A binder at this site had to reconcile two kinds of chemistry: nonpolar side chains, which are favorably buried, and nearby charged groups, which give up water only at a cost. The target was a pyridoxamine 5'-phosphate oxidase family protein from Polaribacter.

Target sequence: MKKDLKEITREIMKEAKACALITMDSLGIAHARAMDPFLPEKDFTVWMATNPKSLKVQQLKNNKKVTLYYFDKESVSYVSLQGVVSIVNGAAAKEKYWKTAWKNFYKNRTTEYLLIKFTPKKANIVSERYQILGDSITWETAQLNF

The starting minibinder, of 79 residues: MTDKERAKELLEKLESNPELEEEAEKAIAEIVKNSGSISEKQLIDVRDSVRYAALDAGVSKKPSAEELVEFVLDLFEQQ

The predicted pose of the binder on its target:
């Protein structure tokens, strides 16, 4: 049975494992860095953790609009998601969205650990493995709207 | 002896004998392979998350044998 576009997109994100989070500074310049995201939820919400003192958090406080970019070399695929981030500091969420791997990066989980919740608006997808290819003239890519 | 107990013993041995790094890495991989309750994929995923979190922090980090054993113990406790 052939998977639909949402299923394919989720698989690509899972296979890529990491993503780039792209934030905007006050001068309108994009900044990107690697993140260790949770798997996307059914509605494609993506949870991530980072250091509350980092530049990306300062930028997100000033501009919530971001891009998440997933690239998987093995499948020759990418997913580019546009959306917004909200900063989440509640104890219940921080207990739920934790990875064992993080214990030596976030030693004080109250003061050194912050969640960011990405809510998608649109996604663009290209995949060689799943044969999701762009328009031959315009190179427009397959798109999901959330 | 349970797989969790073997992992605990390995951790104690490493704390006393850090020169056993390579031997311990092989031993913990064998414990995971034979356990049936946690998978090699789960251990790989933990390793990958360490590296990606390290990139966000701007550092280079390869998990030590001690850290790998600690991760395996945490995974057993989640079962």
């Amino acid at each position: 049975m052939k998977k639909d576009l949402k299923e394919i997109t989720r698989e690509i994100m899972k296979e890529a494992k990491a993503c780039a989070l792209i934030t905007m500074d006050s001068l309108g310049i994009a900044h990107a860095r690697a993140m260790d995201p949770f798997l996307p939820e059914k509605d494609f919400t993506v949870w991530m953790a980072t250091n509350p003192k980092s530049l990306k958090v300062q930028q997100l406080k000033n501009n919530k609009k971001v891009t998440l970019y997933y690239f998987d070399k093995e499948s020759v695929s990418y997913v580019s998601l546009q959306g917004v981030v909200s900063i989440v500091n509640g104890a219940a969420a921080k207990e739920k969205y934790w990875k064992t791997a993080w214990k030596n990066f976030y030693k004080n989980r109250t003061t050194e650990y912050l969640l960011i919740k990405f809510t998608p608006k649109k996604a663009n997808i290209v995949s060689e493995r799943y044969q999701i290819l762009g328009d031959s003239i315009t190179w427009e890519t397959a798109q999901l709207n959330f | 002896m349970t797989d969790k107990e073997r992992a605990k013993e390995l951790l104690e041995k490493l704390e006393s004998n850090p020169e056993l790094e390579e031997e311990a890495e092989k031993a913990i991989a064998e414990i995971v392979k034979n356990s049936g309750s946690i998978s090699e994929k789960q251990l790989i995923d933990v390793r990958d998350s360490v590296r990606y979190a390290a990139l966000d922090a701007g550092v280079s980090k390869k998990p030590s044998a001690e850290e790998l054993v600690e991760f395996v113990l945490d995974l057993f406790e989640q079962q």

The binder met the target mainly through its third and fourth helices and the loop between them. Each variant was built on the best design so far, the incumbent, and compared with it. All structures and binding outcomes were computer predictions, not measurements.

Once glutamate was put in place of Ser49, in the binder's third helix, the predicted interaction was severely undermined. Serine had hydrogen-bonded to the target's Asp36 and Lys99. The variant could not be placed reliably on the target, so its contacts were unknown, but a longer, negative side chain beside Asp36 was a plausible cause. The starting design remained the incumbent.

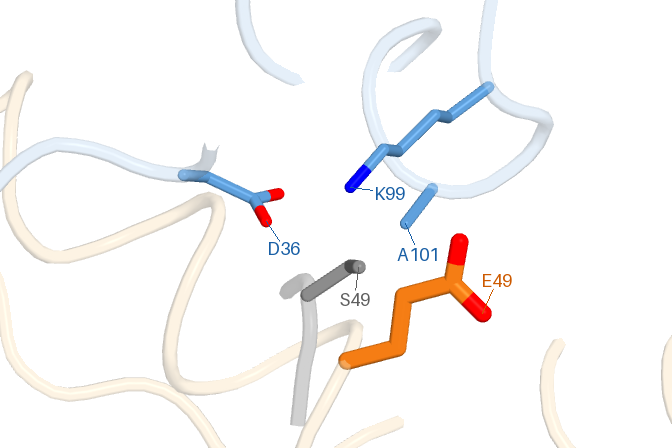
Glutamate (orange) in place of binder Ser49 (gray), with target Asp36, Lys99 and Ala101 in blue. In every panel, a dashed line is a polar contact in that particular model; some don't hold up in repeat predictions, and the text doesn't count them.

The variant with tryptophan in place of Asp48 and tyrosine in place of Ser49 was predicted to lose much of its affinity. Asp48 had formed a salt bridge with the target's Lys17, so two adjacent polar contacts were exchanged for bulky rings. No dependable bound structure emerged, and the damage could not be divided between the substitutions.

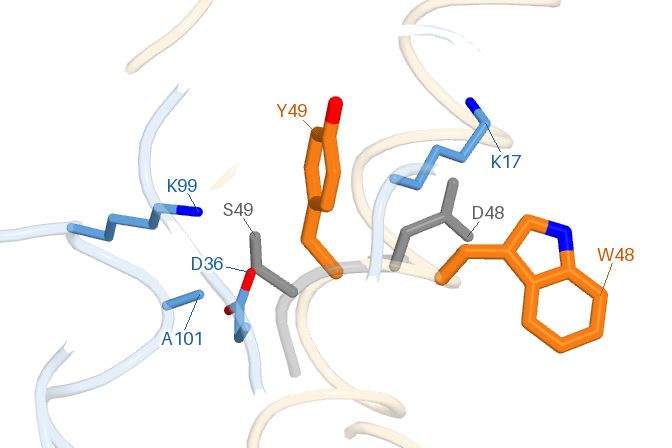
Tryptophan and tyrosine in place of binder Asp48 and Ser49, with target Lys17, Asp36, Lys99 and Ala101.

For tryptophan in place of Val46 with tyrosine in place of Asp74, the prediction was that binding went up. In the third helix, tryptophan lay against the target's Ala101, as valine had. In the fourth, tyrosine kept the contact with target Thr100 but gave up a salt bridge to Lys103. The binder's Ala57 also lost its packing against target Phe105, and its Phe71 drew away from Ala101 and Lys103. Larger rings may have buried more surface, though the contacts alone did not explain the gain. Both substitutions were carried forward.

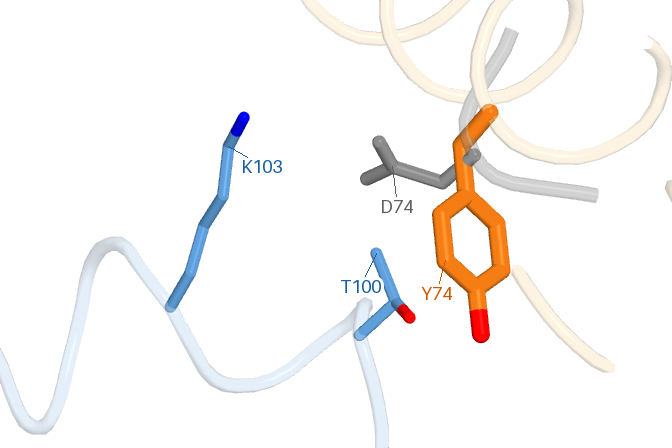
Tyrosine in place of binder Asp74, with target Thr100 and Lys103.

Proline in place of Ser60, together with arginine in place of Lys61, strengthened the modelled binding. Both sat in the binder's loop. Neither serine nor proline made a lasting target contact, and arginine only grazed the target's Asn104 and Phe105, whereas lysine had rested on Phe105. Proline restricts the backbone and might have steadied the loop, but its effect was not isolated. The pair joined the incumbent.

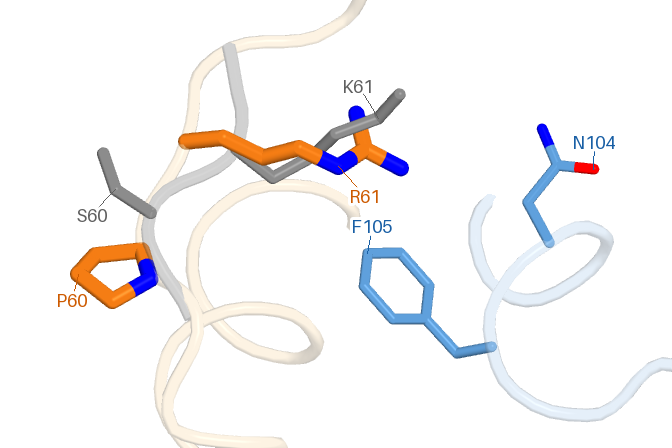
Proline and arginine in place of binder Ser60 and Lys61, with target Asn104 and Phe105.

For leucine in place of Asp45 with tryptophan in place of Phe71, weaker binding was computed. In the incumbent, Asp45 of the third helix formed a salt bridge with target Lys17; leucine found no regular partner. Tryptophan, in the fourth helix, traded packing on target Thr100 for a hydrogen bond, while binder Lys41 came near the likewise positive target Lys14. Poorer electrostatics or the bulkier ring could have been responsible, and neither substitution was kept.

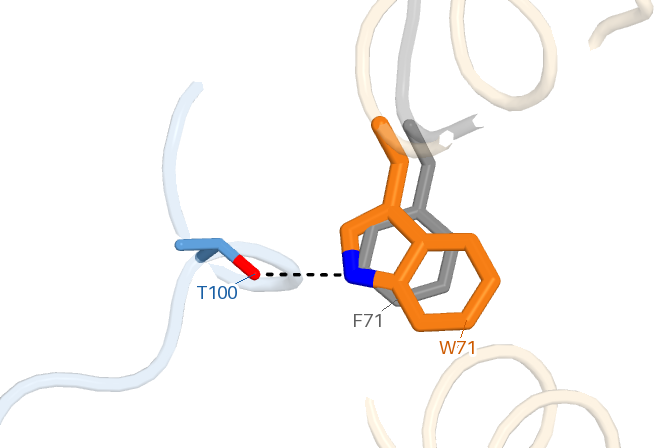
Tryptophan in place of binder Phe71, with target Thr100.

Once threonine stood in place of Ala57, late in the third helix, the predicted interaction was strengthened. Alanine had scarcely reached the target's Phe105. Threonine packed against that ring, and the binder's Arg61 now settled onto it too. A modestly larger side chain seemed to fill a gap beside the aromatic surface, and this variant became the incumbent.

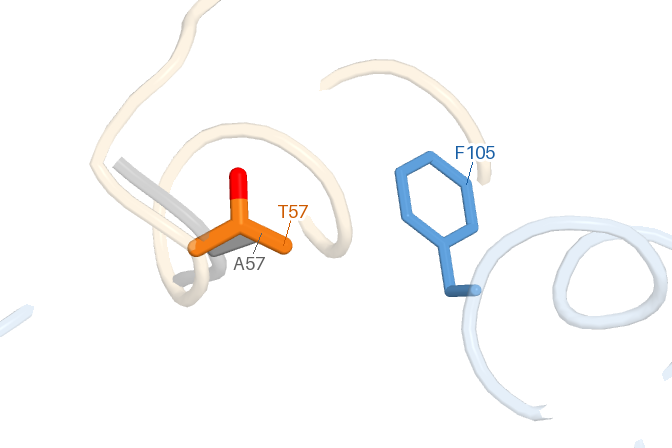
Threonine in place of binder Ala57, with target Phe105.

The variant with alanine in place of Leu55 was expected to lose affinity and was set aside. Leucine had reached from the third helix to Ala34, on a target strand. Alanine's lone methyl group did not hold that contact, probably leaving a small nonpolar patch uncovered.

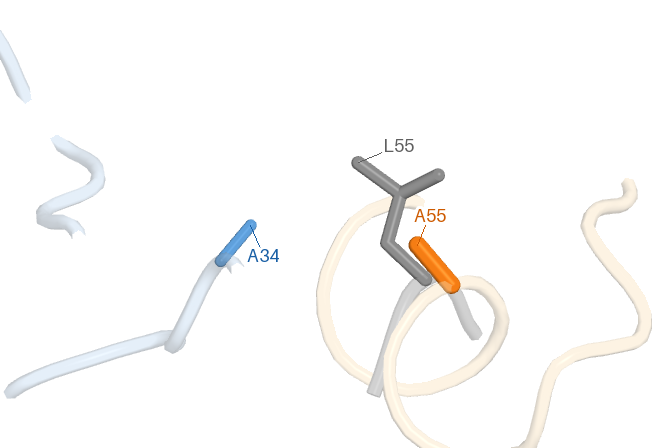
Alanine in place of binder Leu55, with target Ala34.

The call for phenylalanine in place of Leu55 with leucine in place of Glu70 was that predicted binding fell. Phenylalanine still covered target Ala34, but leucine in the fourth helix merely brushed target Lys103, with which glutamate had formed a salt bridge. Losing that charge pair was a reasonable explanation, although a poorer fit of the ring could not be excluded. Both substitutions were dropped.

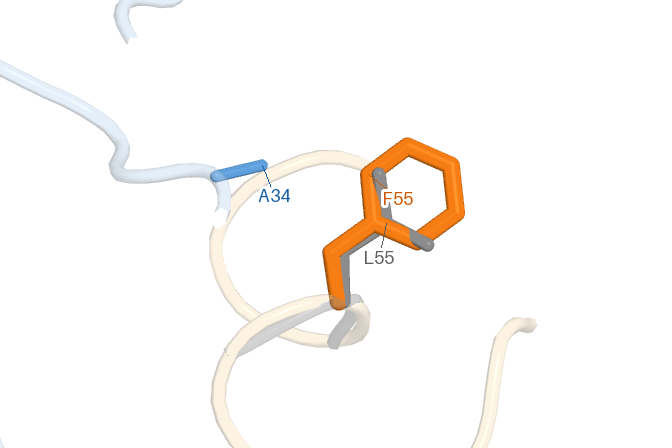
Phenylalanine in place of binder Leu55, with target Ala34.

Serine in place of Asp45, combined with arginine in place of Asp56, greatly weakened predicted binding. Serine lost the salt bridge to target Lys17. The binder's Asp56, in the third helix, had hydrogen-bonded to target Thr50 and paired with target Lys56. Arginine instead leaned on the target's Met35 and hydrogen-bonded to its Tyr106, while bringing positive charge close to Lys56. Binder Asp48 also lost its packing on Lys17, and Ser49 its hydrogen bond to target Lys99. The new contacts apparently could not repay the charge reversal and these other losses, and the incumbent stood.

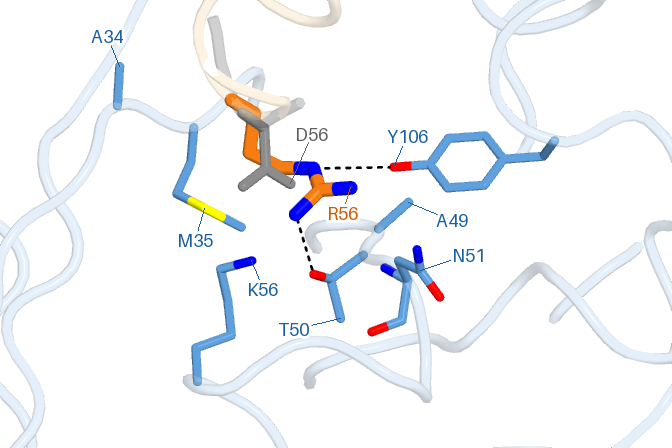
Arginine in place of binder Asp56, with target residues including Met35, Thr50, Lys56 and Tyr106.

For glutamate in place of Ser49, this time on the current incumbent, the computed result was weaker binding. Glutamate pressed against the target's Asp36 and Lys99 and made a salt bridge with the latter, replacing serine's hydrogen bonds. Crowding one carboxylate against another probably cost more than the bridge returned, so serine stayed.

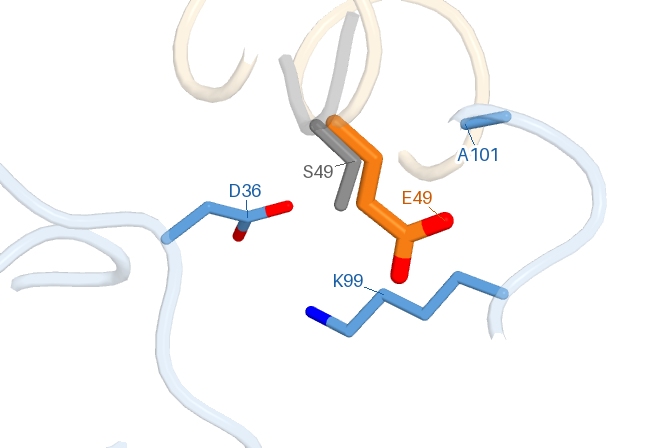
Glutamate in place of binder Ser49, with target Asp36, Lys99 and Ala101.

With phenylalanine in place of Trp46 and glutamine in place of Tyr74, the modelled interaction was preserved at about the incumbent's level. Phenylalanine lay against both Thr100 and Ala101 of the target, and glutamine kept the packing on Thr100 while adding a hydrogen bond. This patch appeared to accept more than one pair of sizeable, uncharged side chains. Without a clear gain, Trp46 and Tyr74 remained.

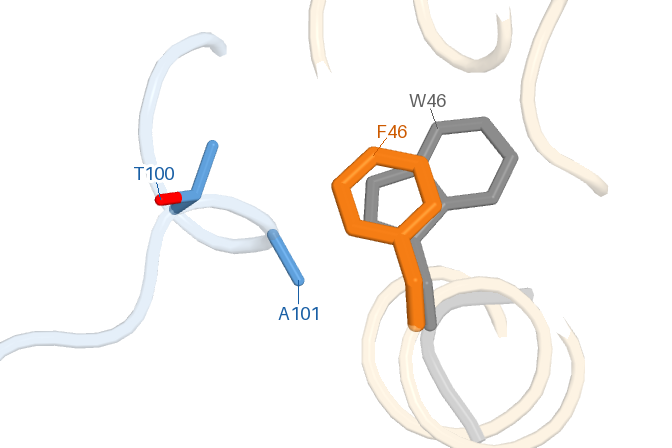
Phenylalanine in place of binder Trp46, with target Thr100 and Ala101.

The variant with methionine in place of Ala54 and alanine in place of Glu67 was predicted to suffer a large loss of affinity and was discarded. Ala54, in the third helix, had sat against target Phe105, and Glu67, in the fourth, had hydrogen-bonded to target Asn104. The new complex was too uncertain to interpret. Methionine may have crowded the ring, the missing hydrogen bond may have mattered, or both.

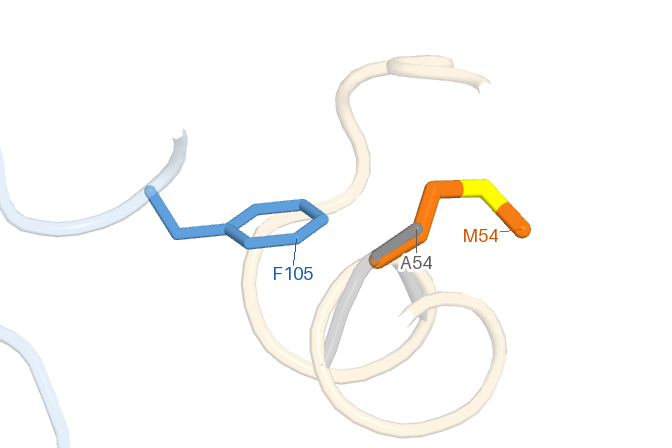
Methionine in place of binder Ala54, with target Phe105.

For glutamate in place of Asp45, predicted binding was essentially flat, and aspartate was retained. Despite having the same charge, the longer side chain lost the salt bridge to target Lys17, and binder Lys41 again approached target Lys14. That these shifts cost so little suggested the bridge was dispensable. It also cast suspicion on Trp71 and Arg56 in the earlier pairs involving Asp45, without proving either responsible.

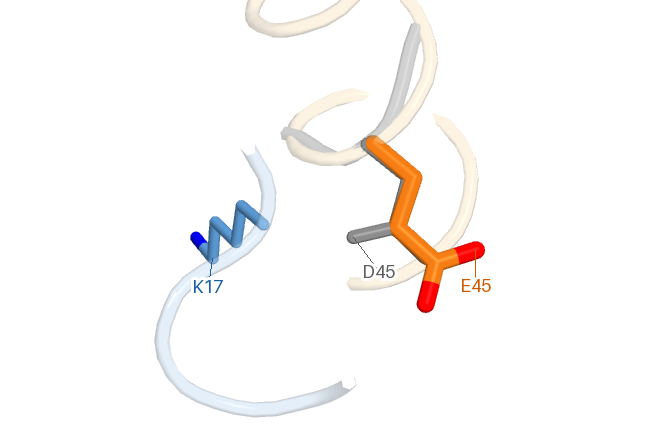
Glutamate in place of binder Asp45, with target Lys17.

Threonine in place of Ser49 weakened the modelled binding and was not kept. Although it retained a hydroxyl, it lost the hydrogen bonds to the target's Asp36 and Lys99 and rested on Ala101 instead. The added methyl group probably turned the hydroxyl away from its partners, consistent with a position where every larger residue tried had fared worse.

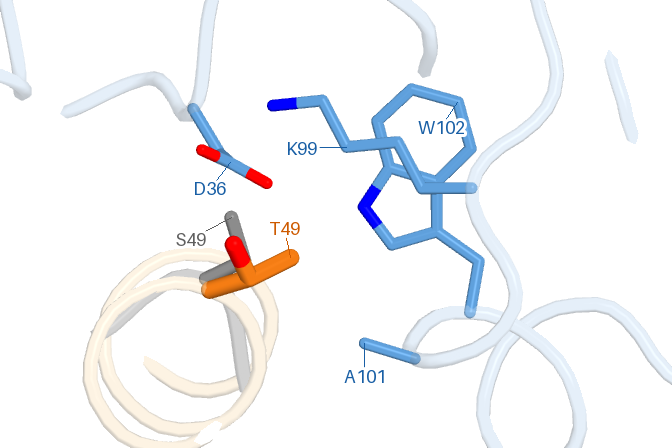
Threonine in place of binder Ser49, with target Asp36, Lys99, Ala101 and Trp102.

For aspartate in place of Arg61, the calculation gave weaker binding, leaving the incumbent unchanged. Arginine had lain against the target's Phe105, which aspartate hardly reached. A long side chain ending in a flat, positive group generally suits an aromatic ring better than a short carboxylate does, and that may have been the difference here.

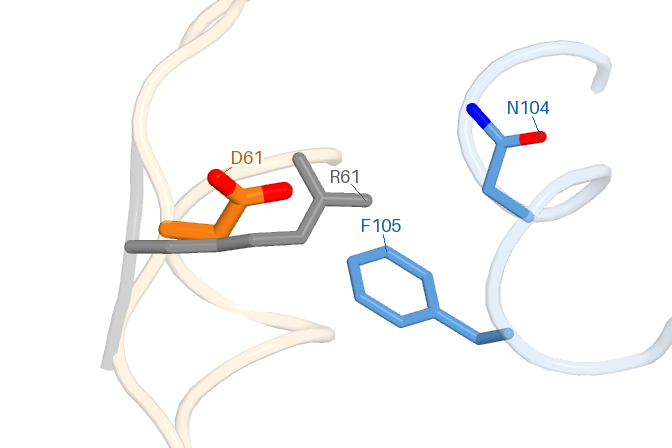
Aspartate in place of binder Arg61, with target Asn104 and Phe105.

Once isoleucine was put in place of Val50, in the third helix, the predicted interaction stayed much as before. Both residues touched the target's Ala101 and Phe105. There seemed to be room for an extra carbon but no reward for it, so valine remained.

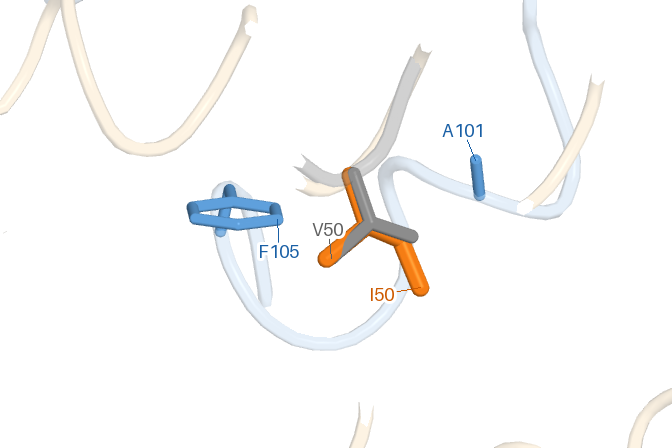
Isoleucine in place of binder Val50, with target Ala101 and Phe105.

The variant with asparagine in place of Arg61 was expected to lose affinity and was passed over. Asparagine gave up the packing on target Phe105 and made no persistent contact of its own. Because it was neutral, negative charge alone could not explain the losses at this position; insufficient reach fitted both asparagine and aspartate.

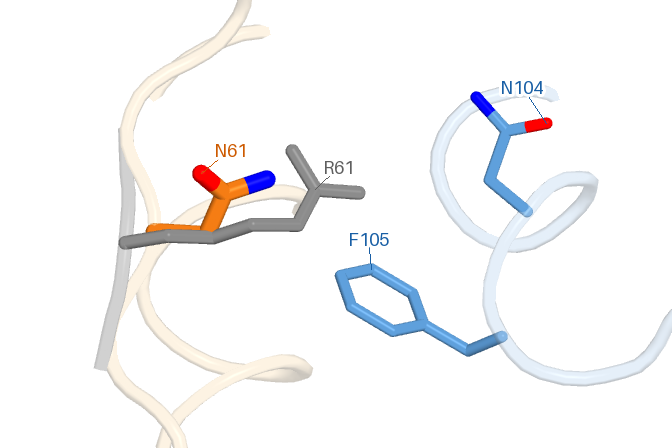
Asparagine in place of binder Arg61, with target Asn104 and Phe105.

The best design overall carried Trp46, Thr57, Pro60, Arg61 and Tyr74. It was predicted to bind far better than the starting design, with a confidently modelled interface.

Its sequence: MTDKERAKELLEKLESNPELEEEAEKAIAEIVKNSGSISEKQLIDWRDSVRYAALDTGVPRKPSAEELVEFVLYLFEQQ

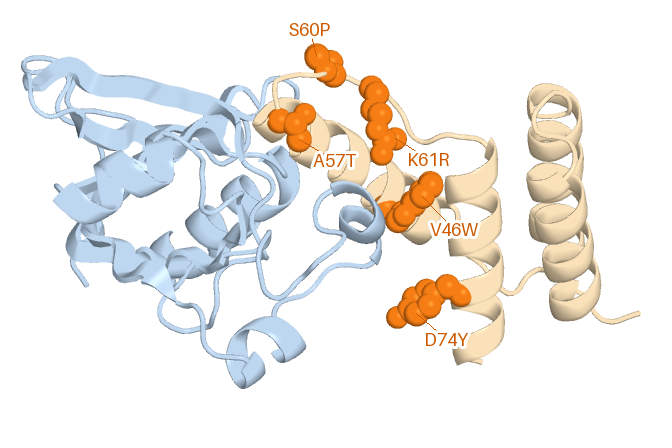
The final complex, with the target pale blue, the binder pale orange and the side chains that differed from the start as orange spheres.

Taken together, the predictions favored a binder that surrounded the target's Phe105 with compact side chains at positions 50, 53, 54 and 57, threonine being preferred to alanine at 57, and with a long arginine at 61, which arrived alongside Pro60. They favored sizeable, uncharged residues at 46 and 74, tested only in pairs, over the target's Ala101 and Thr100, and leucine at 55 against its Ala34. Binder Tyr52, never varied, covered target Lys17, Ala18 and Asp36.

Among the polar contacts, the clearest preference was for serine at 49, linking the target's Asp36 and Lys99. Paired substitutions also argued for keeping the binder's Asp48, Asp56, Glu67 and Glu70 opposite the target's Lys17, Lys56, Asn104 and Lys103, respectively. The predictions disfavored enlarging position 49 or shortening 55 or 61 and, less certainly, adding bulk at 54 or 71 or placing a positive charge beside the target's Lys56.